A designed minibinder for peptide deformylase

The target is peptide deformylase from Coriobacteriia.

Target sequence: MSGMKDIVCAPDDRLMTECAPIERVDGSVKALAKRMLKDMYASDGCGLAAPQVGALVQLVVIDVDHADGEGSKNPYVLVNPKVVVADGPERTTSEGCLSFPGISVEVSRPSHVVVEARNLDGDLMRYEAQDNLLAVCLQHEIDHLHGITMVDHLSPAKRIAALRDYQEAVAAGALPGETSTE

Starting binder sequence: MSEDDVPEVRVGYFRNARGEPLGRIYQFRGVRTAEDRAAVEERIRRLRELLDERERARRAAER

Here is the predicted structure of the unmutated complex.
């Protein structure tokens, strides 16, 4: 098994735990960001949150551009990200998650988001997206920092069905490596 | 606060391989105080209005 076995998968309690703010960006935070980016690209994902690699801190990495297989990489590292605007019509999209290998679920989310964060240099950043994968990915990854996963957005009946599908996928050998939120 | 203390703003974009904008990025240096924060919020509001107006004008011209 590759380093993909290090991805934290449901039902691990770390996926349901509130993550701590990062008070200072130091060498350990930068090393964590580098590890998270490597894992994200190895899984062909558009984002990753620190609890998914076992670190309970508020760190997210995002790159939605590389999904085309163009080889172009445009990563962003978000320190202490927070959704400050979430509005517009809701949109339902199919989401996948490295922490639920083998399934995808239909999730409804606000179509317009503004996220505030610091970058690794300490600059204040605002990321605005509407009606696209970036808008979905930002919300999905920030949810992880608060112990919320994609199945938590489902009705109770749909959540039970999704978790059954997940258990079947794992029993059939599904492994971390699919994070598409197509 | 003085004009020299107003945080500097850079605007960037996420773009797909065809150069189409996927989202806006605002980067602020020197945000230290609550007053800095208020200036940033006002600046964002004005920039969003200006950029939205330019995008509408660009789309109209492409017809």
């Amino acid at each position: 098994m590759s380093g993909m076995k290090d991805i934290v998968c449901a039902p691990d309690d770390r996926l349901m735990t509130e993550c701590a703010p990062i008070e200072r960006v130091d060498g350990s935070v930068k090393a964590l960001a580098k590890r998270m980016l490597k894992d994200m690209y190895a899984s062909d994902g558009c984002g990753l949150a620190a609890p998914q690699v076992g670190a309970l801190v508020q760190l997210v990495v995002i790159d939605v551009d590389h999904a085309d297989g163009e080889g172009s990489k445009n990563p962003y590292v978000l320190v202490n990200p927070k959704v400050v605007v979430a509005d517009g019509p809701e949109r339902t999209t199919s989401e996948g998650c490295l922490s639920f290998p083998g399934i995808s679920v239909e999730v409804s989310r606000p179509s317009h988001v503004v996220v505030e964060a610091r970058n690794l240099d300490g600059d204040l950043m605002r990321y605005e997206a509407q009606d696209n994968l970036l808008a979905v990915c930002l919300q999905h990854e920030i949810d992880h920092l608060h112990g919320i996963t994609m199945v938590d957005h489902l009705s109770p009946a749909k959540r039970i069905a999704a978790l059954r599908d997940y258990q079947e996928a794992v029993a059939a050998g599904a492994l971390p490596g699919e994070t598409s939120t197509e | 606060m003085s004009e020299d203390d107003v945080p500097e703003v850079r605007v960037g974009y996420f773009r797909n391989a065809r150069g189409e904008p996927l989202g806006r990025i605002y980067q602020f240096r020197g945000v230290r105080t609550a007053e800095d924060r208020a200036a940033v919020e006002e600046r964002i509001r004005r920039l969003r209005e200006l950029l939205d107006e330019r995008e509408r004008a660009r789309r109209a011209a492409e017809r």

All structures here are predictions, and every binding outcome is inferred from them rather than measured.

The first trial makes the substitution Y26H in the binder's second strand. Y26 forms a backbone hydrogen bond with target R126 and rests against that residue. The variant is predicted to bind more weakly, so the starting design remains the running best. Its placement on the target is uncertain, but a smaller, more polar ring may cover the arginine less well.

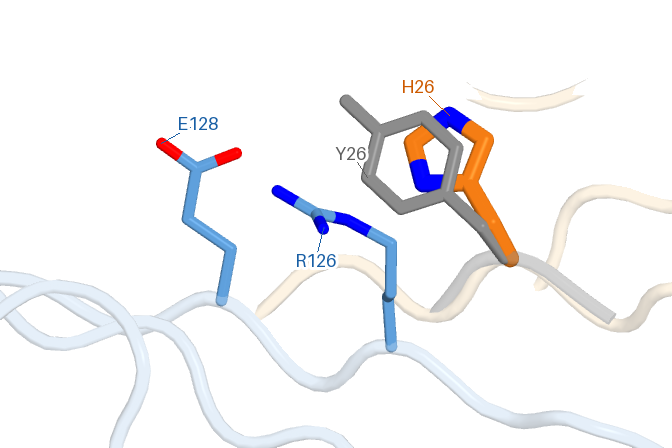
Y26H near target R126 and E128, with the old side chain in gray, the new one in orange and target residues in blue. Throughout, dashed lines are the polar contacts of just the one model drawn; the text goes by what most predictions agree on, which may be fewer bonds.

The second trial combines R15E in the binder's first strand with V40P in its helix. R15 grazes target D65, and V40 makes only light contact with target L124. The calculation disfavors the pair and gives no reliable picture of the complex. Glutamate could be repelled by D65, and proline could disrupt the helix, but their effects cannot be separated.

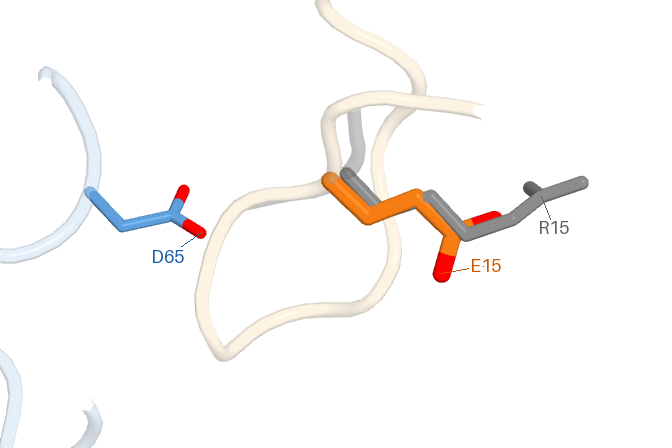
R15E beside target D65.

The third trial changes neighbors in the second strand, L22I and G23E. Binder L22 has a backbone hydrogen bond to target N132, while G23 brushes target E128, A129 and L134. Predicted binding weakens, and the new contacts are unresolved. A side chain may be hard to fit in place of glycine, especially an acidic one near E128, although the isoleucine could also contribute.

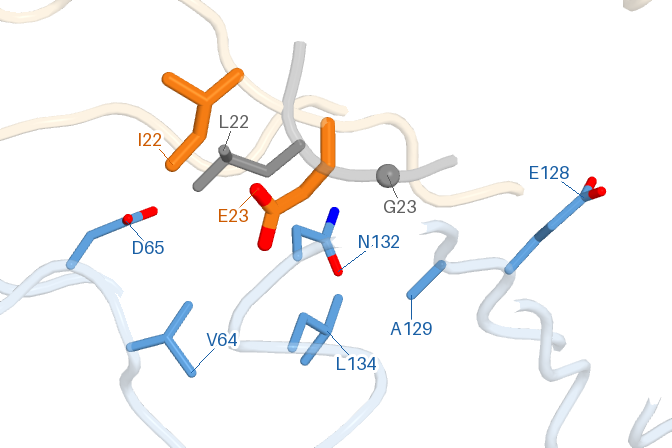
L22I and G23E among target V64, D65, E128, A129, N132 and L134.

The fourth trial pairs N16P, in a binder loop, with F28Y, in the second strand. N16 lightly touches target D65, and F28 lies against target L124, their backbones joined by hydrogen bonding. This variant is disfavored by the calculation and cannot be placed with confidence. Proline may force an unsuitable loop shape, but this trial alone cannot assign the loss.

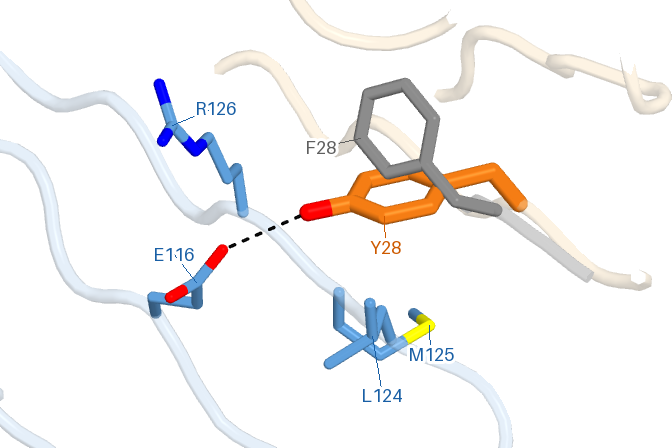
F28Y with target E116, L124, M125 and R126.

The fifth trial, F28W, enlarges the ring that meets target L124. Predicted binding is about the same, and the substitution is not kept. Tryptophan retains the backbone bond and reaches target M125 and R126 as well as L124, while binder I44 loses its contact with R126. The gain and the loss may offset each other.

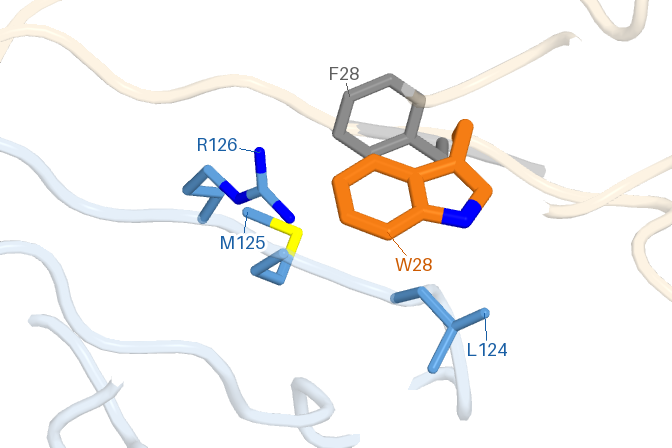
F28W beside target L124, M125 and R126.

The sixth trial makes R37Y in the helix. Binder R37 forms a salt bridge with target E116 but also sits near the like charge of target R126. The calculation shows no clear preference, and the running best stands. The tyrosine's contacts are uncertain; removing the charge may give up an attraction and relieve a repulsion together.

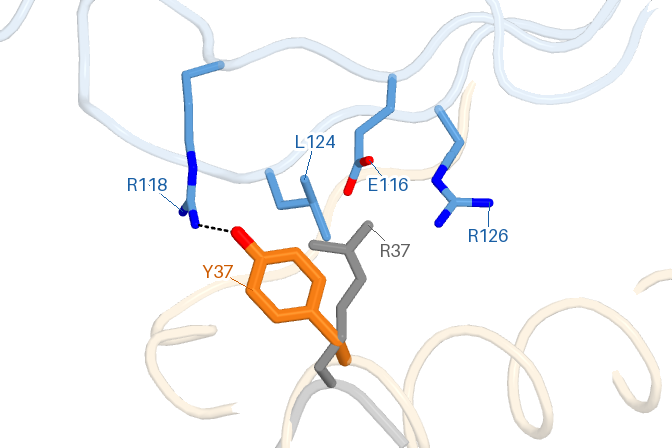
R37Y near target E116, R118, L124 and R126.

The seventh trial, Y26R, puts a flexible, positive side chain in place of the ring lying against target R126. The variant is predicted to bind more weakly. No dependable arrangement emerges, though loss of the flat ring and repulsion between the arginines are both plausible causes.

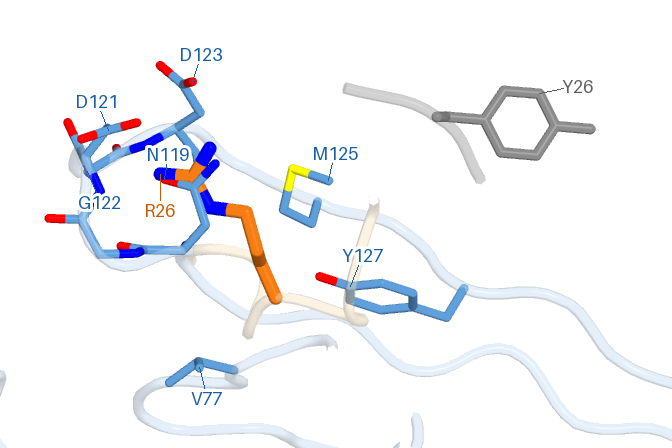
Y26R, overlaid on the earlier design's pose, with target residues including D121, D123, M125 and Y127.

The eighth trial makes R15K, at the binder position that grazes target D65. The prediction is essentially unchanged, and arginine stays. Lysine's contacts cannot be established, but the result would fit a peripheral site where either positive side chain serves.

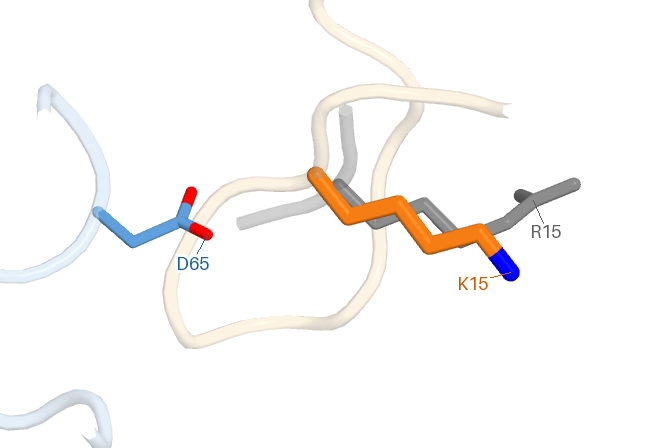
R15K beside target D65.

The ninth trial combines F14M in the first strand with V40T in the helix. Binder F14 nestles against target Y76, Y127 and L134, while V40 just reaches target L124. The pair is neither favored nor disfavored and is not carried forward. Methionine keeps the same partners, threonine has no consistent target contact, and binder F28 gains contact with target R126. A flexible hydrophobic side chain seems able to stand in for the ring at position 14.

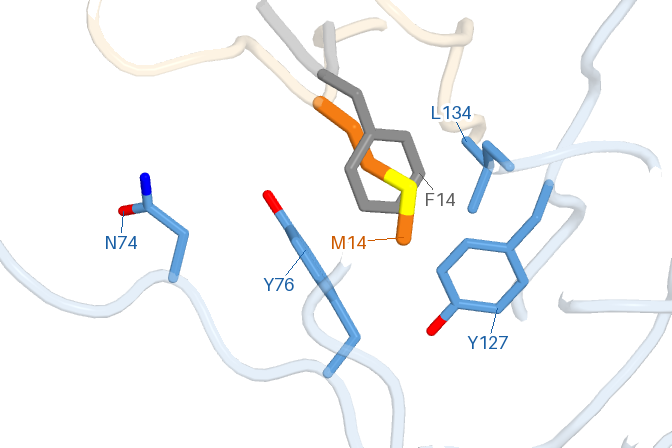
F14M among target N74, Y76, Y127 and L134.

The tenth trial makes F28S and R48A. Binder F28 rests on target L124, and R48, in the helix, forms a salt bridge with target E128. The calculation disfavors the variant and leaves its position in doubt. Serine offers little nonpolar surface and alanine cannot form the salt bridge, so either change could be responsible.

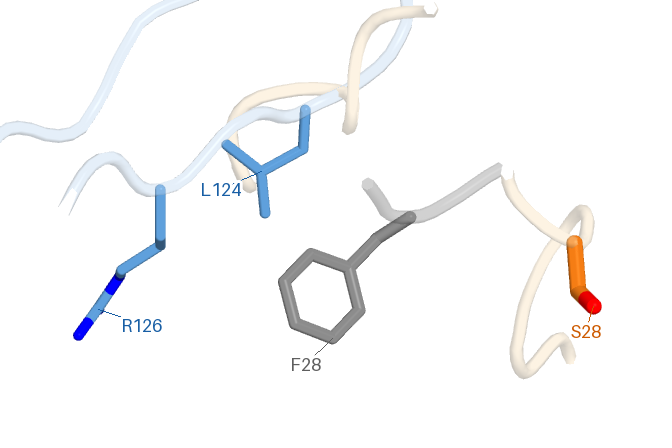
F28S, overlaid on the earlier design's pose, with target L124 and R126.

The eleventh trial makes F28Y alone, adding a hydroxyl to the ring at target L124. This variant is predicted to bind more tightly and becomes the running best. Tyrosine preserves the L124 interactions, extends to target M125 and R126, and hydrogen bonds to target E116. Binder Y26 also gains a hydrogen bond to target E128. The hydroxyl's reach to an acidic partner may explain the benefit. Since F28Y is favored by itself, N16P is the likely source of the loss in the fourth trial.

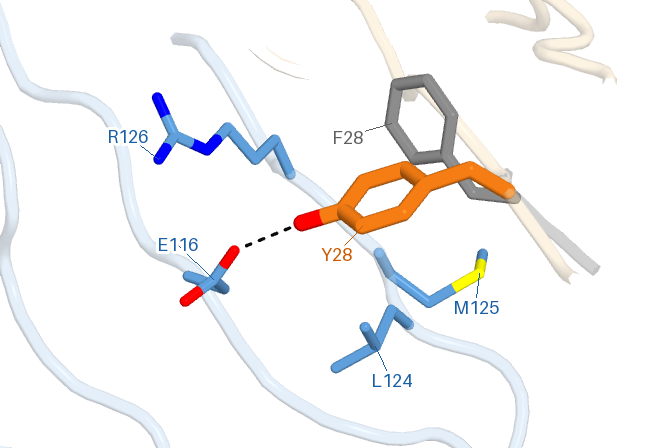
F28Y with target E116, L124, M125 and R126.

The twelfth trial introduces Y26D into this design, where binder Y26 lies along target R126, pairs with its backbone and hydrogen bonds to target E128. Predicted binding is weaker. Aspartate keeps the R126 contacts and adds a salt bridge there, and binder R37 gains contact with target L124. However, the hydrogen bond to E128 disappears, binder R24 loses its salt bridge to E128, and binder Y28 loses its bond to target E116 and its contact with target M125. A new charge pair apparently does not repay the loss of the ring and the disturbance around it.

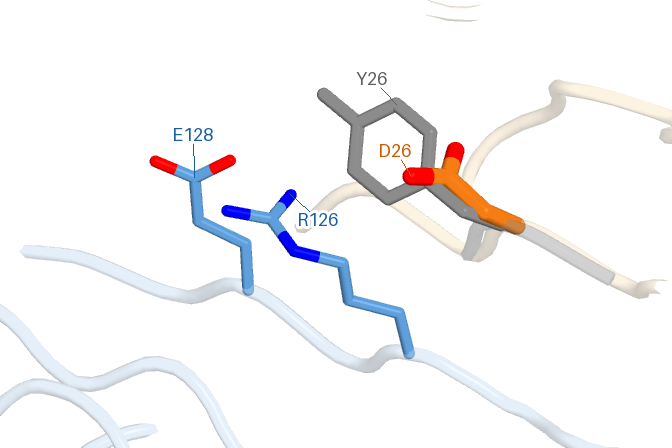
Y26D near target R126 and E128.

The thirteenth trial combines Y28L with R46E. Binder Y28 touches target L124, M125 and R126 and hydrogen bonds to target E116, whereas R46, in the helix, has no persistent target contact. The variant is predicted to bind much more tightly, and both substitutions enter the running best. Leucine keeps only the backbone bond and packing with L124, and E46 likewise has no lasting contact. Binder R29 loses its packing and salt bridge with target D123, and binder V31 loses contact with L124. These contacts do not explain the large gain. Leucine may fit the strand pairing better, or glutamate may improve the binder's own charge balance, but neither is tested alone.

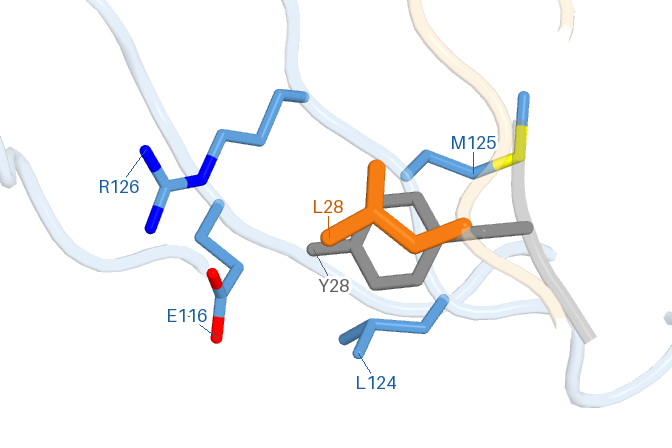
Y28L with target E116, L124, M125 and R126.

The fourteenth trial makes L22M, at the binder residue that has a backbone hydrogen bond to target N132. Predicted binding hardly changes, so the running best keeps leucine. Methionine preserves that bond and settles against target V64, N132 and L134. The added contact may be offset by the cost of ordering a more flexible side chain.

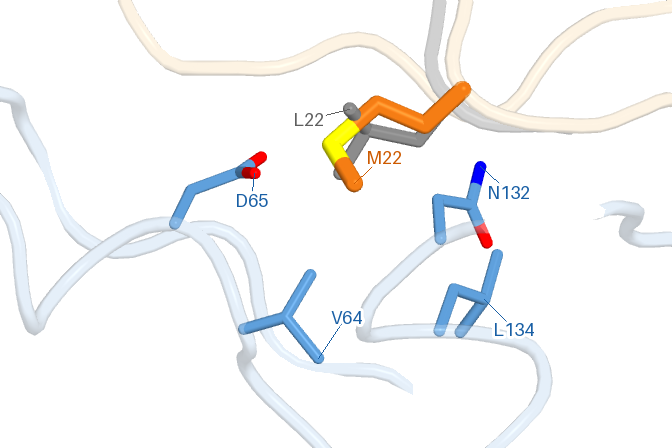
L22M among target V64, D65, N132 and L134.

The fifteenth trial pairs G23F with V31Y. Binder G23 skims target E128 and L134, while V31, in a loop, now has no regular target contact. The calculation strongly disfavors the variant and yields no trustworthy arrangement. As in the third trial, there may be too little room for a side chain at position 23, although each glycine replacement comes with another substitution.

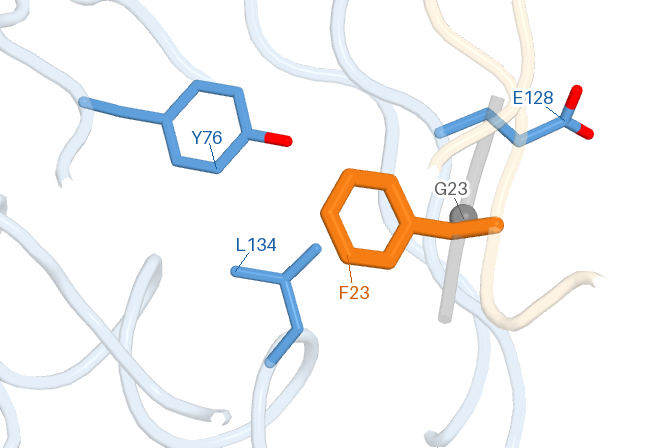
G23F near target Y76, E128 and L134.

The sixteenth trial combines L22M with Y26F. Binder L22 has its backbone bond to target N132; Y26 pairs with the backbone of target R126, lies against R126 and target E128, and hydrogen bonds to the latter. The pair is favored by the calculation and becomes the running best. Methionine makes the same contacts as in the fourteenth trial, while phenylalanine keeps the R126 interactions and gives up those with E128. Elsewhere, binder Y13 gains a backbone hydrogen bond to target Y76, binder N16 meets target V64, and binder A17 pairs with the V64 backbone. Because L22M alone makes little difference, the gain appears to need Y26F, either by itself or together with methionine. The six-membered ring at position 26 thus seems to matter more than its hydroxyl.

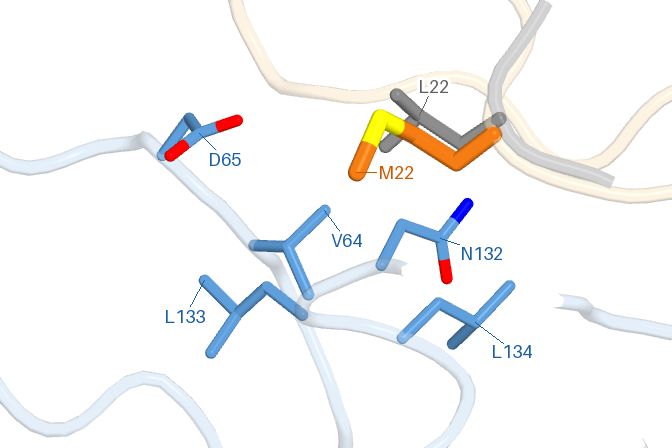
L22M among target V64, D65, N132, L133 and L134.

This design is the overall best. It carries L22M, Y26F, F28L and R46E relative to the start, is predicted to bind much more tightly than the starting design, and has a confidently modelled interface.

Final binder sequence: MSEDDVPEVRVGYFRNARGEPMGRIFQLRGVRTAEDRAAVEERIRELRELLDERERARRAAER

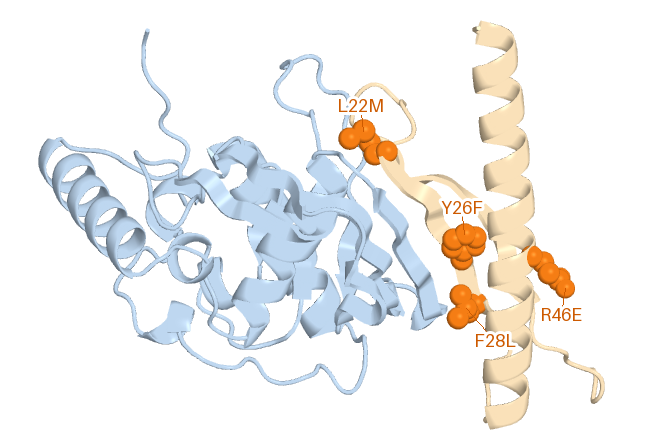
The whole final complex, with the target in pale blue, the binder in pale orange and side chains that differ from the start as orange spheres.

Against this target, the predictions favor a binder strand that pairs with the target's own, with binder R24, F26 and L28 bonded backbone to backbone to target E128, R126 and L124. Between them, binder I25 meets target Y76 and Y127, and binder Q27 hydrogen bonds to target D123. Position 26 does best with a phenylalanine or tyrosine ring against R126. Position 28 suits a side chain with enough nonpolar surface to cover L124. Greater bulk is not itself rewarded, and the large gain comes with leucine there alongside glutamate at position 46.

Around this strand, the favored design places hydrophobic side chains at positions 14 and 22, over the target patch formed by I62, V64, Y76, Y127 and L134, while binder N16 and A17 engage the target loop at V64 to H66. The helix supplies complementary charges, pairing binder R37, E41 and R48 with target E116, R126 and E128, respectively, although R37 can give way to tyrosine with little predicted change.

The predictions argue against histidine or a charged residue at binder position 26 and against proline at 16. Less directly, since the evidence comes from paired substitutions, they favor keeping glycine at 23 and avoiding R15E with V40P, or F28S with R48A. Extra contacts do not by themselves mean tighter predicted binding, so each is best weighed against what it disturbs nearby.